Changing a minibinder one side chain at a time

The target is a cytochrome c-type biogenesis protein H Ig-like domain-containing protein from an Elusimicrobiota bacterium: MKKIFYLSLCCAVLFALTRFGYLYFLRLTFNLRGQVVITEHLVETATRPNAMLFMVARNKAGVPVAVKKIINPVFPLNFRITSTNLIMPELLTKALFLEAFLNNHGELGVFRQGDIKGEIKHPVLFREKEIELILNTAAK

The starting design is a 78-residue minibinder: SEEKERMAREFLRALKKIAKKGIGKREQREEFRRVVAEFQKLVEAGEVDSERAAELEQELHRLTLNMYADAMDADDDQ

Predicted complex (target, then binder):
């Protein structure tokens, strides 16, 4: 009786340790890098004063887990998003969706005249290198 | 549908974790919690396919992004 109970407890502890180890590994090794480029016809809008680039990584459920802010970006921009950019590391998944927003007001989720955005339409892996994100969508 | 309901519950679970973390400004957190509560009621009623549920989903994505952006500003000390 007690031996079966202790075996069940050991299995539960092992599952918890494996779960935390996986999450800890993702968190410690999270590293996205690549380049952000802008389409030529948007370059003049993108070079306005006080421009801010926000890079957002979302998990599979669509929930943002990392945000990086780059002030006065110069394109093409080499970027790296690492564990220091994680706001919700506990929601990090192996596959992520990367998007970027360029504006001069700092507010996200509002797409005003002069705002630019881009996204990668396929998932990227949490350690993917040589990512290319194209800023190609402007508000009218 | 059953798949959309499952996705909505997974999304709701993640939103509750965000609410507990205390990210962003007080006003943003209060608005976020109100919208999460309304979305939760729709999910519990099985109305995940409604136009209102879609509106709340979009608003929650917007609120979350702004809360994250403001949290970065607090760390950077503007």
């Amino acid at each position: 009786m007690k031996k079966i109970f202790y075996l069940s407890l050991c299995c539960a502890v092992l599952f918890a340790l494996t779960r935390f180890g996986y999450l800890y590994f993702l968190r410690l090794t999270f590293n996205l890098r690549g380049q952000v480029v802008i389409t030529e016809h948007l370059v003049e809008t993108a070079t306005r004063p006080n421009a801010m680039l926000f890079m957002v990584a979302r998990n599979k459920a669509g929930v943002p887990v990392a945000v990086k802010k780059i002030i006065n970006p110069v394109f093409p921009l080499n970027f790296r998003i690492t564990s220091t950019n994680l706001i919700m590391p506990e929601l990090l998944t192996k596959a992520l969706f990367l998007e970027a927003f360029l504006n001069n007001h700092g507010e996200l989720g509002v797409f005003r005249q002069g705002d630019i955005k881009g996204e990668i339409k396929h998932p990227v892996l949490f350690r993917e290198k040589e990512i290319e994100l194209i800023l190609n969508t402007a508000a009218k | 549908s059953e798949e959309k309901e499952r996705m909505a519950r997974e999304f709701l679970r993640a939103l509750k974790k965000i609410a507990k973390k205390g990210i962003g400004k007080r006003e943003q957190r209060e608005e976020f919690r109100r919208v999460v509560a309304e979305f939760q009621k729709l999910v519990e009623a099985g109305e995940v396919d409604s136009e209102r549920a879609a509106e709340l989903e979009q608003e929650l994505h917007r609120l979350t992004l702004n809360m994250y952006a403001d949290a970065m500003d607090a760390d950077d000390d503007q």

The site spans the target's strands and neighbouring loops. Val56, Pro64, Val67 and Leu108 form a nonpolar surface under the binder's third helix, while Val63, Ile87, Met88 and Leu91 meet its first helix and the loop after it. Charged target residues, including Arg58 and Glu90, lie nearby. Nothing here is measured: every structure and outcome is computed. Each round tests a mutation against the working design, the best so far.

Does Gly22Trp raise predicted binding? It doesn't; it lowers it. Position 22 sits in a binder loop, where neither residue makes lasting contact with the target. Its neighbours Lys21 and Ile23 lose their contacts with the target's Met88 and Ile87, respectively, although new contacts form elsewhere. Glycine allows backbone angles that other residues resist, so the loop may need it.

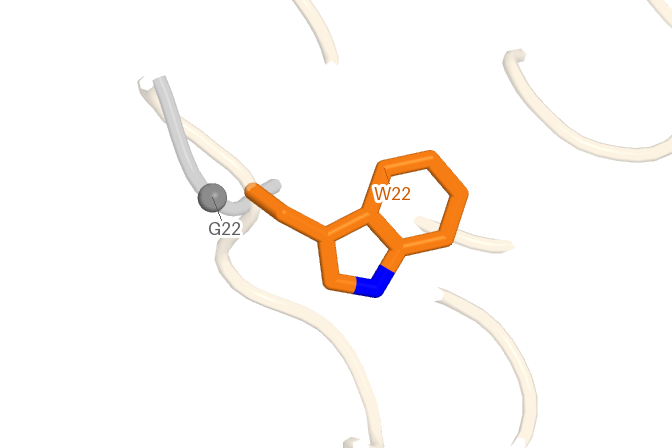
Gly22Trp has no target residue close enough to draw; close-ups show the old side chain in gray, the new in orange and target residues in blue. Here and below, any dashes link polar atoms that lie close in one sampled model; only those that persist from model to model count as bonds in the text.

Is there a predicted binding penalty from Leu65Phe? Yes, a large one. Leu65, in the third helix, nestles among the target's Val56, Pro64 and Leu108. With phenylalanine, the complex can no longer be modelled reliably. Both residues are hydrophobic, so the trouble is probably the size and shape of the rigid ring.

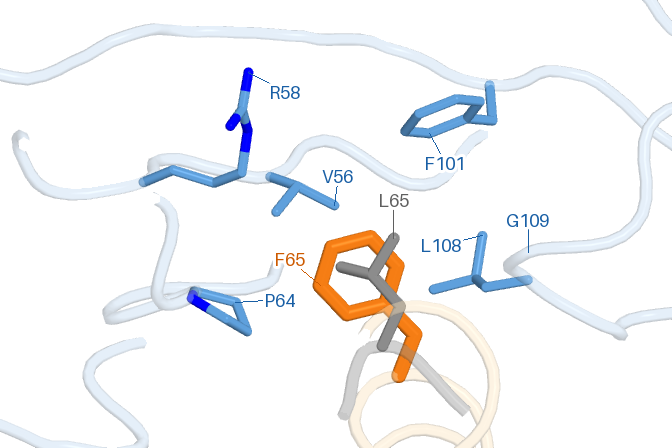
Leu65Phe with the target's Val56, Pro64, Phe101 and Leu108.

How does Lys21Trp affect recognition of the target? Predicted recognition suffers badly. At the end of the first helix, Lys21 hydrogen-bonds to the target's Ile87 backbone, leans on Met88 and forms a salt bridge with Glu90. Tryptophan leaves the binder's placement uncertain, plausibly because it both removes the charge and adds bulk.

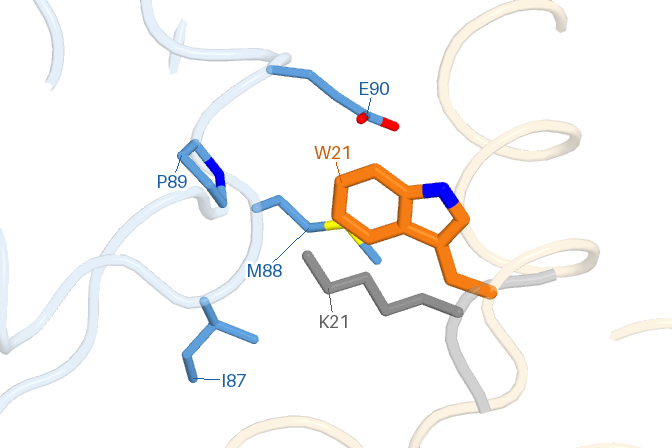
Lys21Trp with the target's Ile87, Met88 and Glu90.

Is the His61Ser variant a stronger binder? Yes, it is predicted to be stronger. Histidine at this third-helix position only grazes the target's Gly62, whereas serine hydrogen-bonds to Arg58. A small hydroxyl-bearing side chain may fit more easily beside the arginine. The binder's Ala69 loses touch with the target's Phe54, but Ser61 joins the working design.

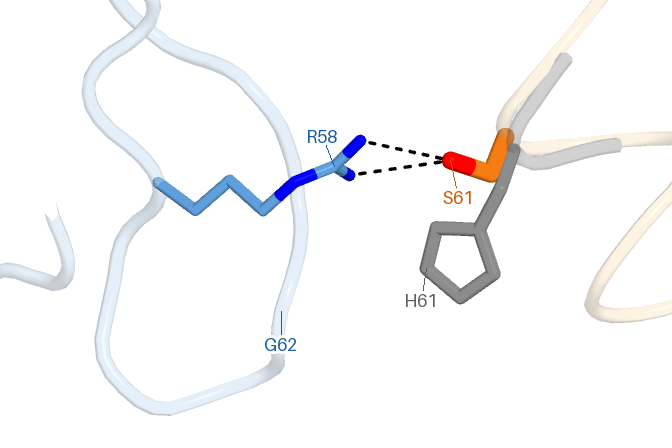
His61Ser with the target's Arg58 and Gly62.

With Ser61 in place, does Gly22Trp increase binding? No, predicted binding drops again. Tryptophan still finds no partner, and the first helix gives up contacts with the target's Ala61, Met88 and Leu91. The repeat supports the idea that this loop position acts through the binder's shape.

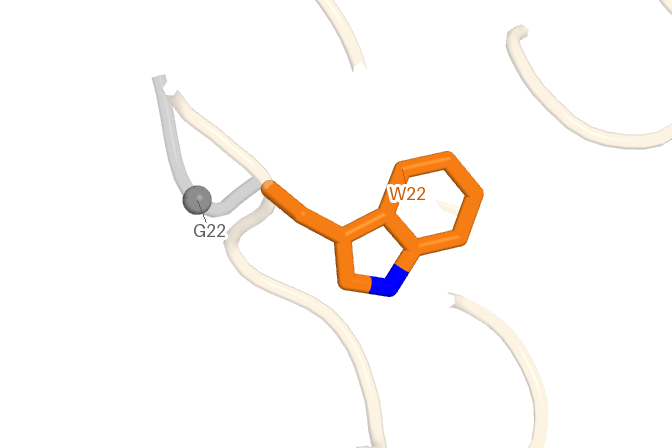
Gly22Trp in the Ser61 design, with no target residue near enough to show.

Does Lys21Met carry a binding penalty? Yes, the prediction shows one. Methionine keeps lysine's contact with the target's Met88 but cannot make the salt bridge to Glu90. Since a side chain of similar length also falls short, the positive charge probably matters, with tryptophan's bulk an added burden.

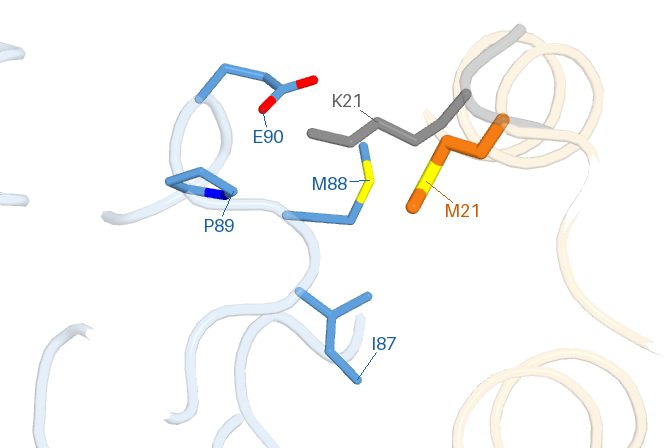
Lys21Met with the target's Ile87, Met88 and Glu90.

What does Thr64Trp do to recognition? It weakens it in the model. Thr64, in the third helix, rests against the target's Pro64, while tryptophan reaches Ile87 and Met88 instead. The binder shifts, and its Ala14, Ile18 and Ile23 each lose a hydrophobic partner. The ring seems to win its contacts at their expense.

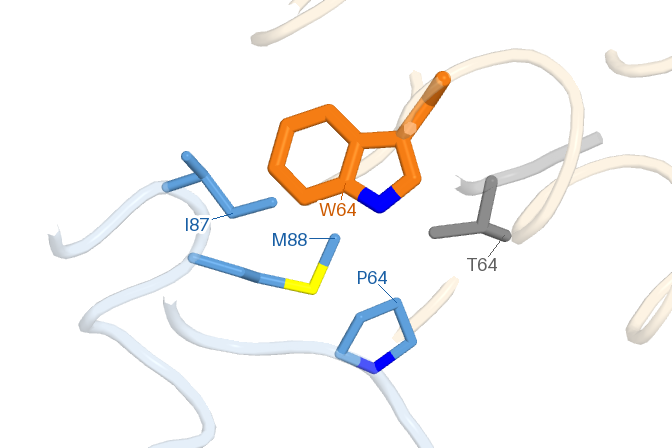
Thr64Trp with the target's Pro64, Ile87 and Met88.

Does the Arg62Ala variant bind more tightly? No, it is a weaker binder by prediction. Arg62 extends from the third helix to lie against the target's Gly109; alanine only brushes Leu108 and Gly109. The binder moves, gaining contacts through its tail but losing those of Ile23 with the target's Ile87 and Met88. Length, charge or both may help hold this edge.

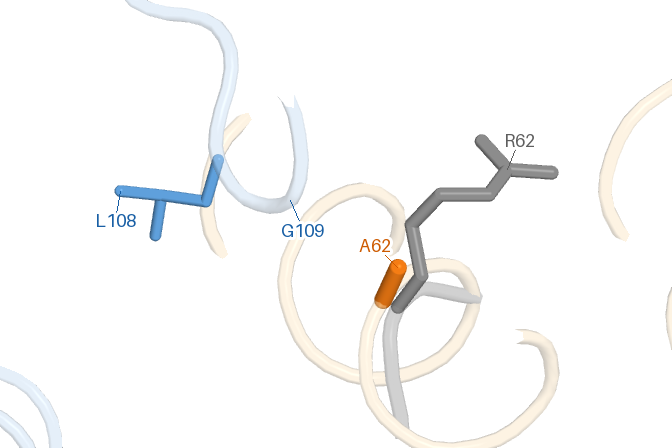
Arg62Ala with the target's Leu108 and Gly109.

Does Tyr68Thr strengthen binding? It doesn't; computed binding falls sharply. Tyr68, in the third helix, spreads across the target's Pro64, Val65, Val67, Ile87 and Met88 and hydrogen-bonds to the Pro64 backbone. Threonine retains only Ile87, and is apparently too short to span this hydrophobic stretch.

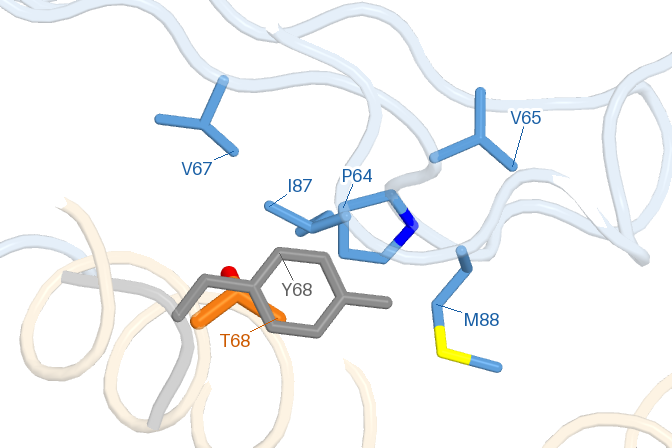
Tyr68Thr with the target's Pro64, Val65, Val67, Ile87 and Met88.

Is there any cost to binding from Leu65Arg? Yes, a heavy predicted cost. Leucine's fit against the target's Val56, Pro64 and Leu108 gives way to a complex with no dependable arrangement. Like phenylalanine, arginine may be too large here, and it also brings a charge to a nonpolar surface.

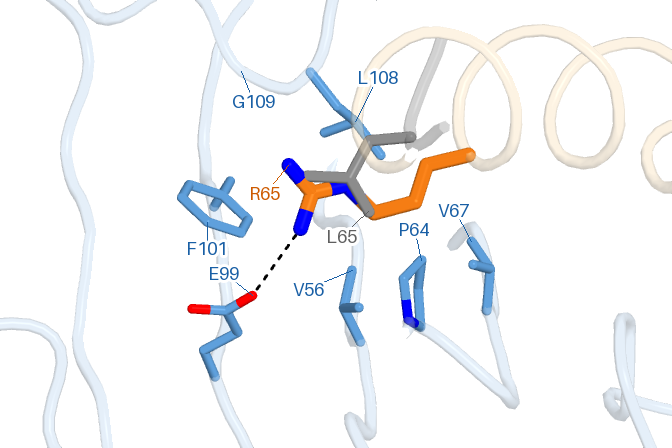
Leu65Arg with the target's Val56, Pro64, Val67 and Leu108.

How well does the binder recognise its target with Lys17Phe? Modelled recognition looks essentially the same. Lys17, in the first helix, skims the target's Met88 and Leu91, and phenylalanine settles against both, as well as Glu90. Contacts slip elsewhere, including Ile23 with the target's Ile87, perhaps cancelling the gain. Lysine stays.

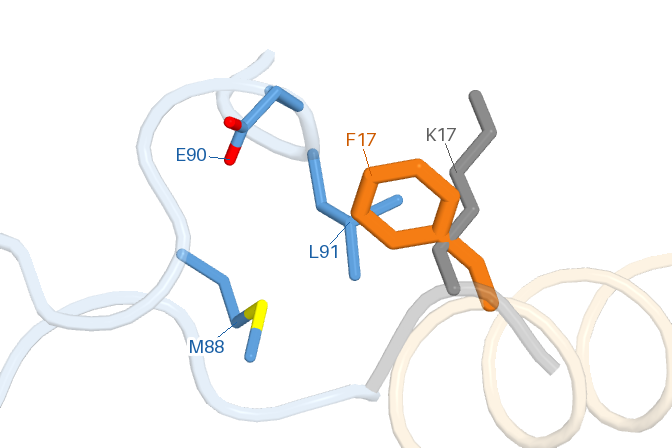
Lys17Phe with the target's Met88, Glu90 and Leu91.

Is the Tyr68Pro variant a stronger binder? No, it is expected to be far weaker. Proline, like threonine, touches only the target's Ile87, forfeiting tyrosine's broad coverage and hydrogen bond. It can also disrupt a helix, but the lost reach is what both replacements share.

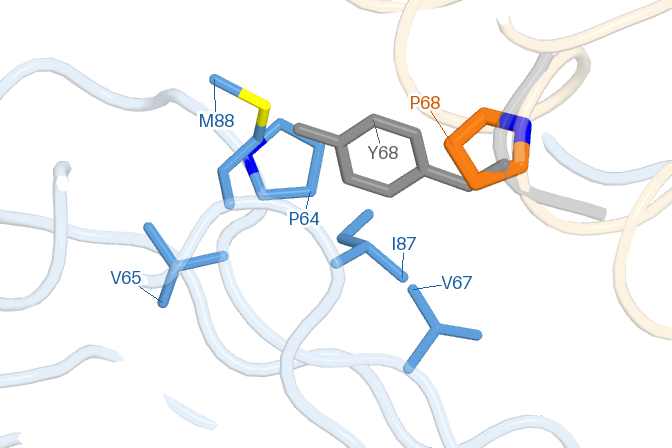
Tyr68Pro with the target's Pro64, Val65, Val67, Ile87 and Met88.

Does Lys17Leu raise binding? It doesn't; predicted binding is flat. Leucine makes the same glancing contact with the target's Met88 and Leu91 as lysine. Together with phenylalanine, it suggests that extra hydrophobicity buys little here, and the working design keeps Lys17.

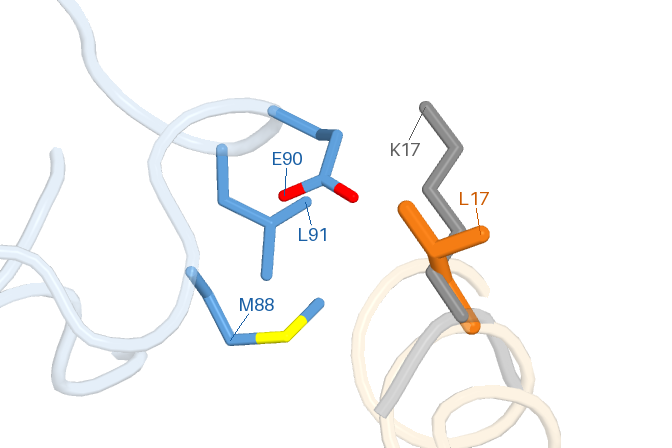
Lys17Leu with the target's Met88, Glu90 and Leu91.

Any binding penalty from Asn66Trp? None is predicted, and no bonus either. Asn66, in the third helix, touches the target's Leu108 and hydrogen-bonds to its backbone. Tryptophan loses that bond and hardly meets Leu108, while the binder's Met72 picks up the target's Phe54. Either this compensates or the bond contributes little. Asparagine remains.

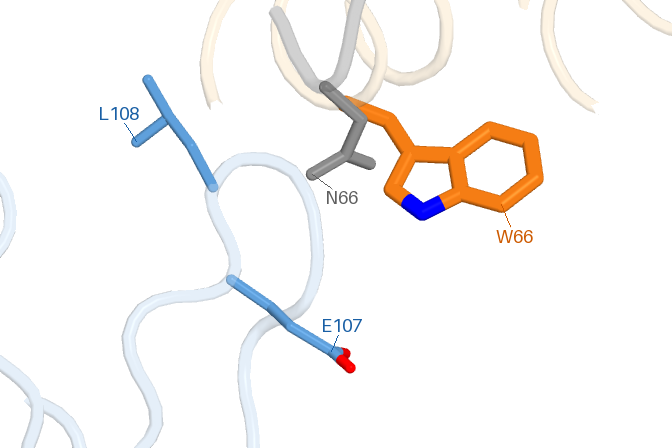
Asn66Trp with the target's Glu107 and Leu108.

What is the effect of Arg62Lys on recognition? Predicted recognition improves. Lysine lies against the target's Gly109 as arginine does, so that contact doesn't explain the gain. The binder does shift: Phe11 gains the target's Met88 and Leu91, and Ala14 trades Val63 and Leu91 for Met88. Lysine may allow better seating while keeping the reach and charge that alanine lacks. Lys62 is carried forward.

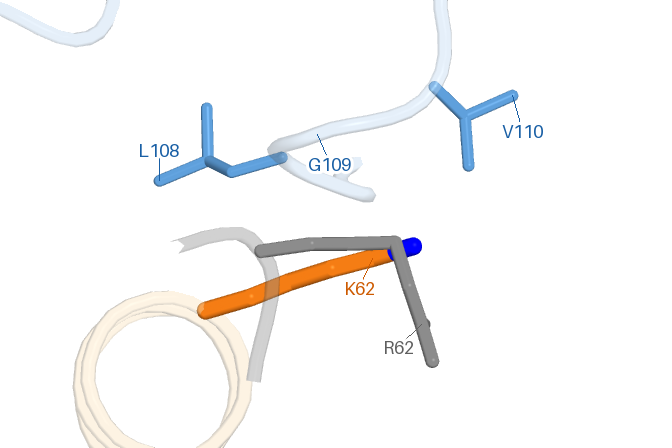
Arg62Lys with the target's Leu108, Gly109 and Val110.

Is the Met7Glu variant a tighter binder? No, it is modelled as weaker. Met7, early in the first helix, just reaches the target's Ala61, and glutamate holds no lasting contact. The binder shifts again, with Phe11 losing Met88 and Leu91 and Ala14 returning to its earlier partners. The effect appears indirect, through the placement of the helix.

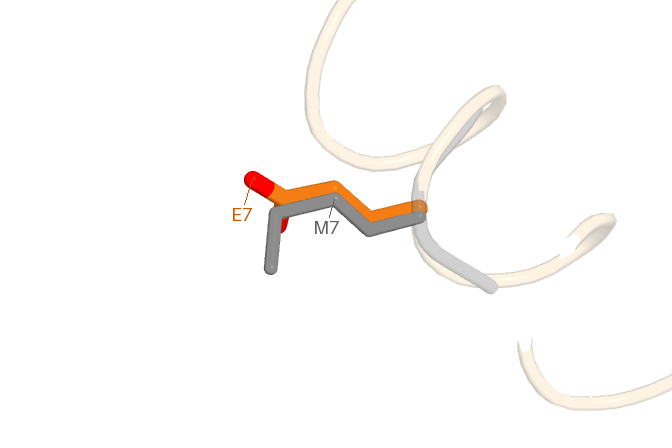
Met7Glu, with the old binder laid onto the new pose and no target residue close enough to draw.

Does Asp73Glu improve binding? No, computed binding is about level. Asp73, in the binder's tail, lightly touches the target's Lys69. Glutamate keeps the charge but finds no stable partner, while neighbouring Ala74 meets Lys69. The extra length seems to offer nothing, and aspartate stays.

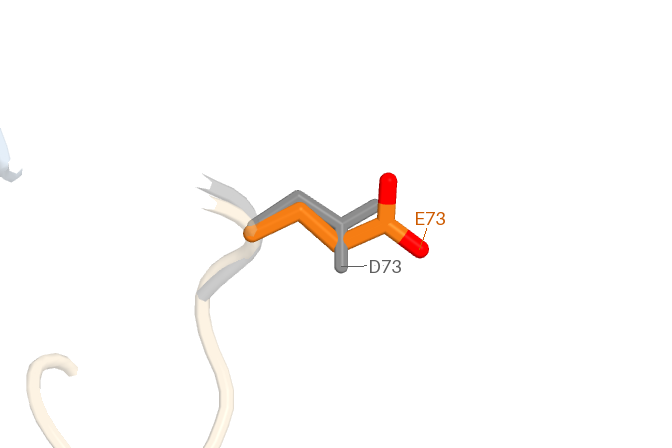
Asp73Glu, with no target residue near enough to show.

The best design overall is His61Ser+Arg62Lys, predicted to bind far better than the start: SEEKERMAREFLRALKKIAKKGIGKREQREEFRRVVAEFQKLVEAGEVDSERAAELEQELSKLTLNMYADAMDADDDQ

Its interface is modelled with confidence, though some contacts differ from earlier rounds. Ser61 now rests on the target's Pro64 without the bond to Arg58, Tyr68 lies mainly against Ile87, and Lys17 takes over the Glu90 salt bridge from Lys21. In the tail, Asp75 and Asp77 pair with the target's Lys68.

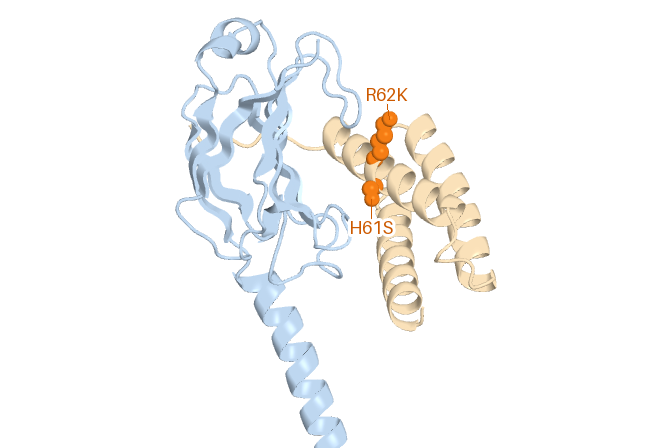
The final complex, with the target in pale blue, the binder in pale orange and the changed side chains as orange spheres.

So what does this target want? The predictions favor a hydrophobic centre of the right shape: leucine at binder position 65, against the target's Val56, Pro64, Val67 and Leu108, and a large side chain like tyrosine at 68, beside Ile87. The binder's Phe11, Ala14 and Ile18 add nonpolar cover around the target's Met88, with Met7 apparently helping to seat them. Around this centre, the models prefer serine at 61, lysine at 62 and 21, a modest side chain like threonine at 64, and glycine at 22. Positions 17, 66 and 73 tolerate the changes tried without gaining from them. The predictions argue against enlarging 22, 64 or 65, shortening 62 or 68, removing the charge at 21, or placing an acid at 7.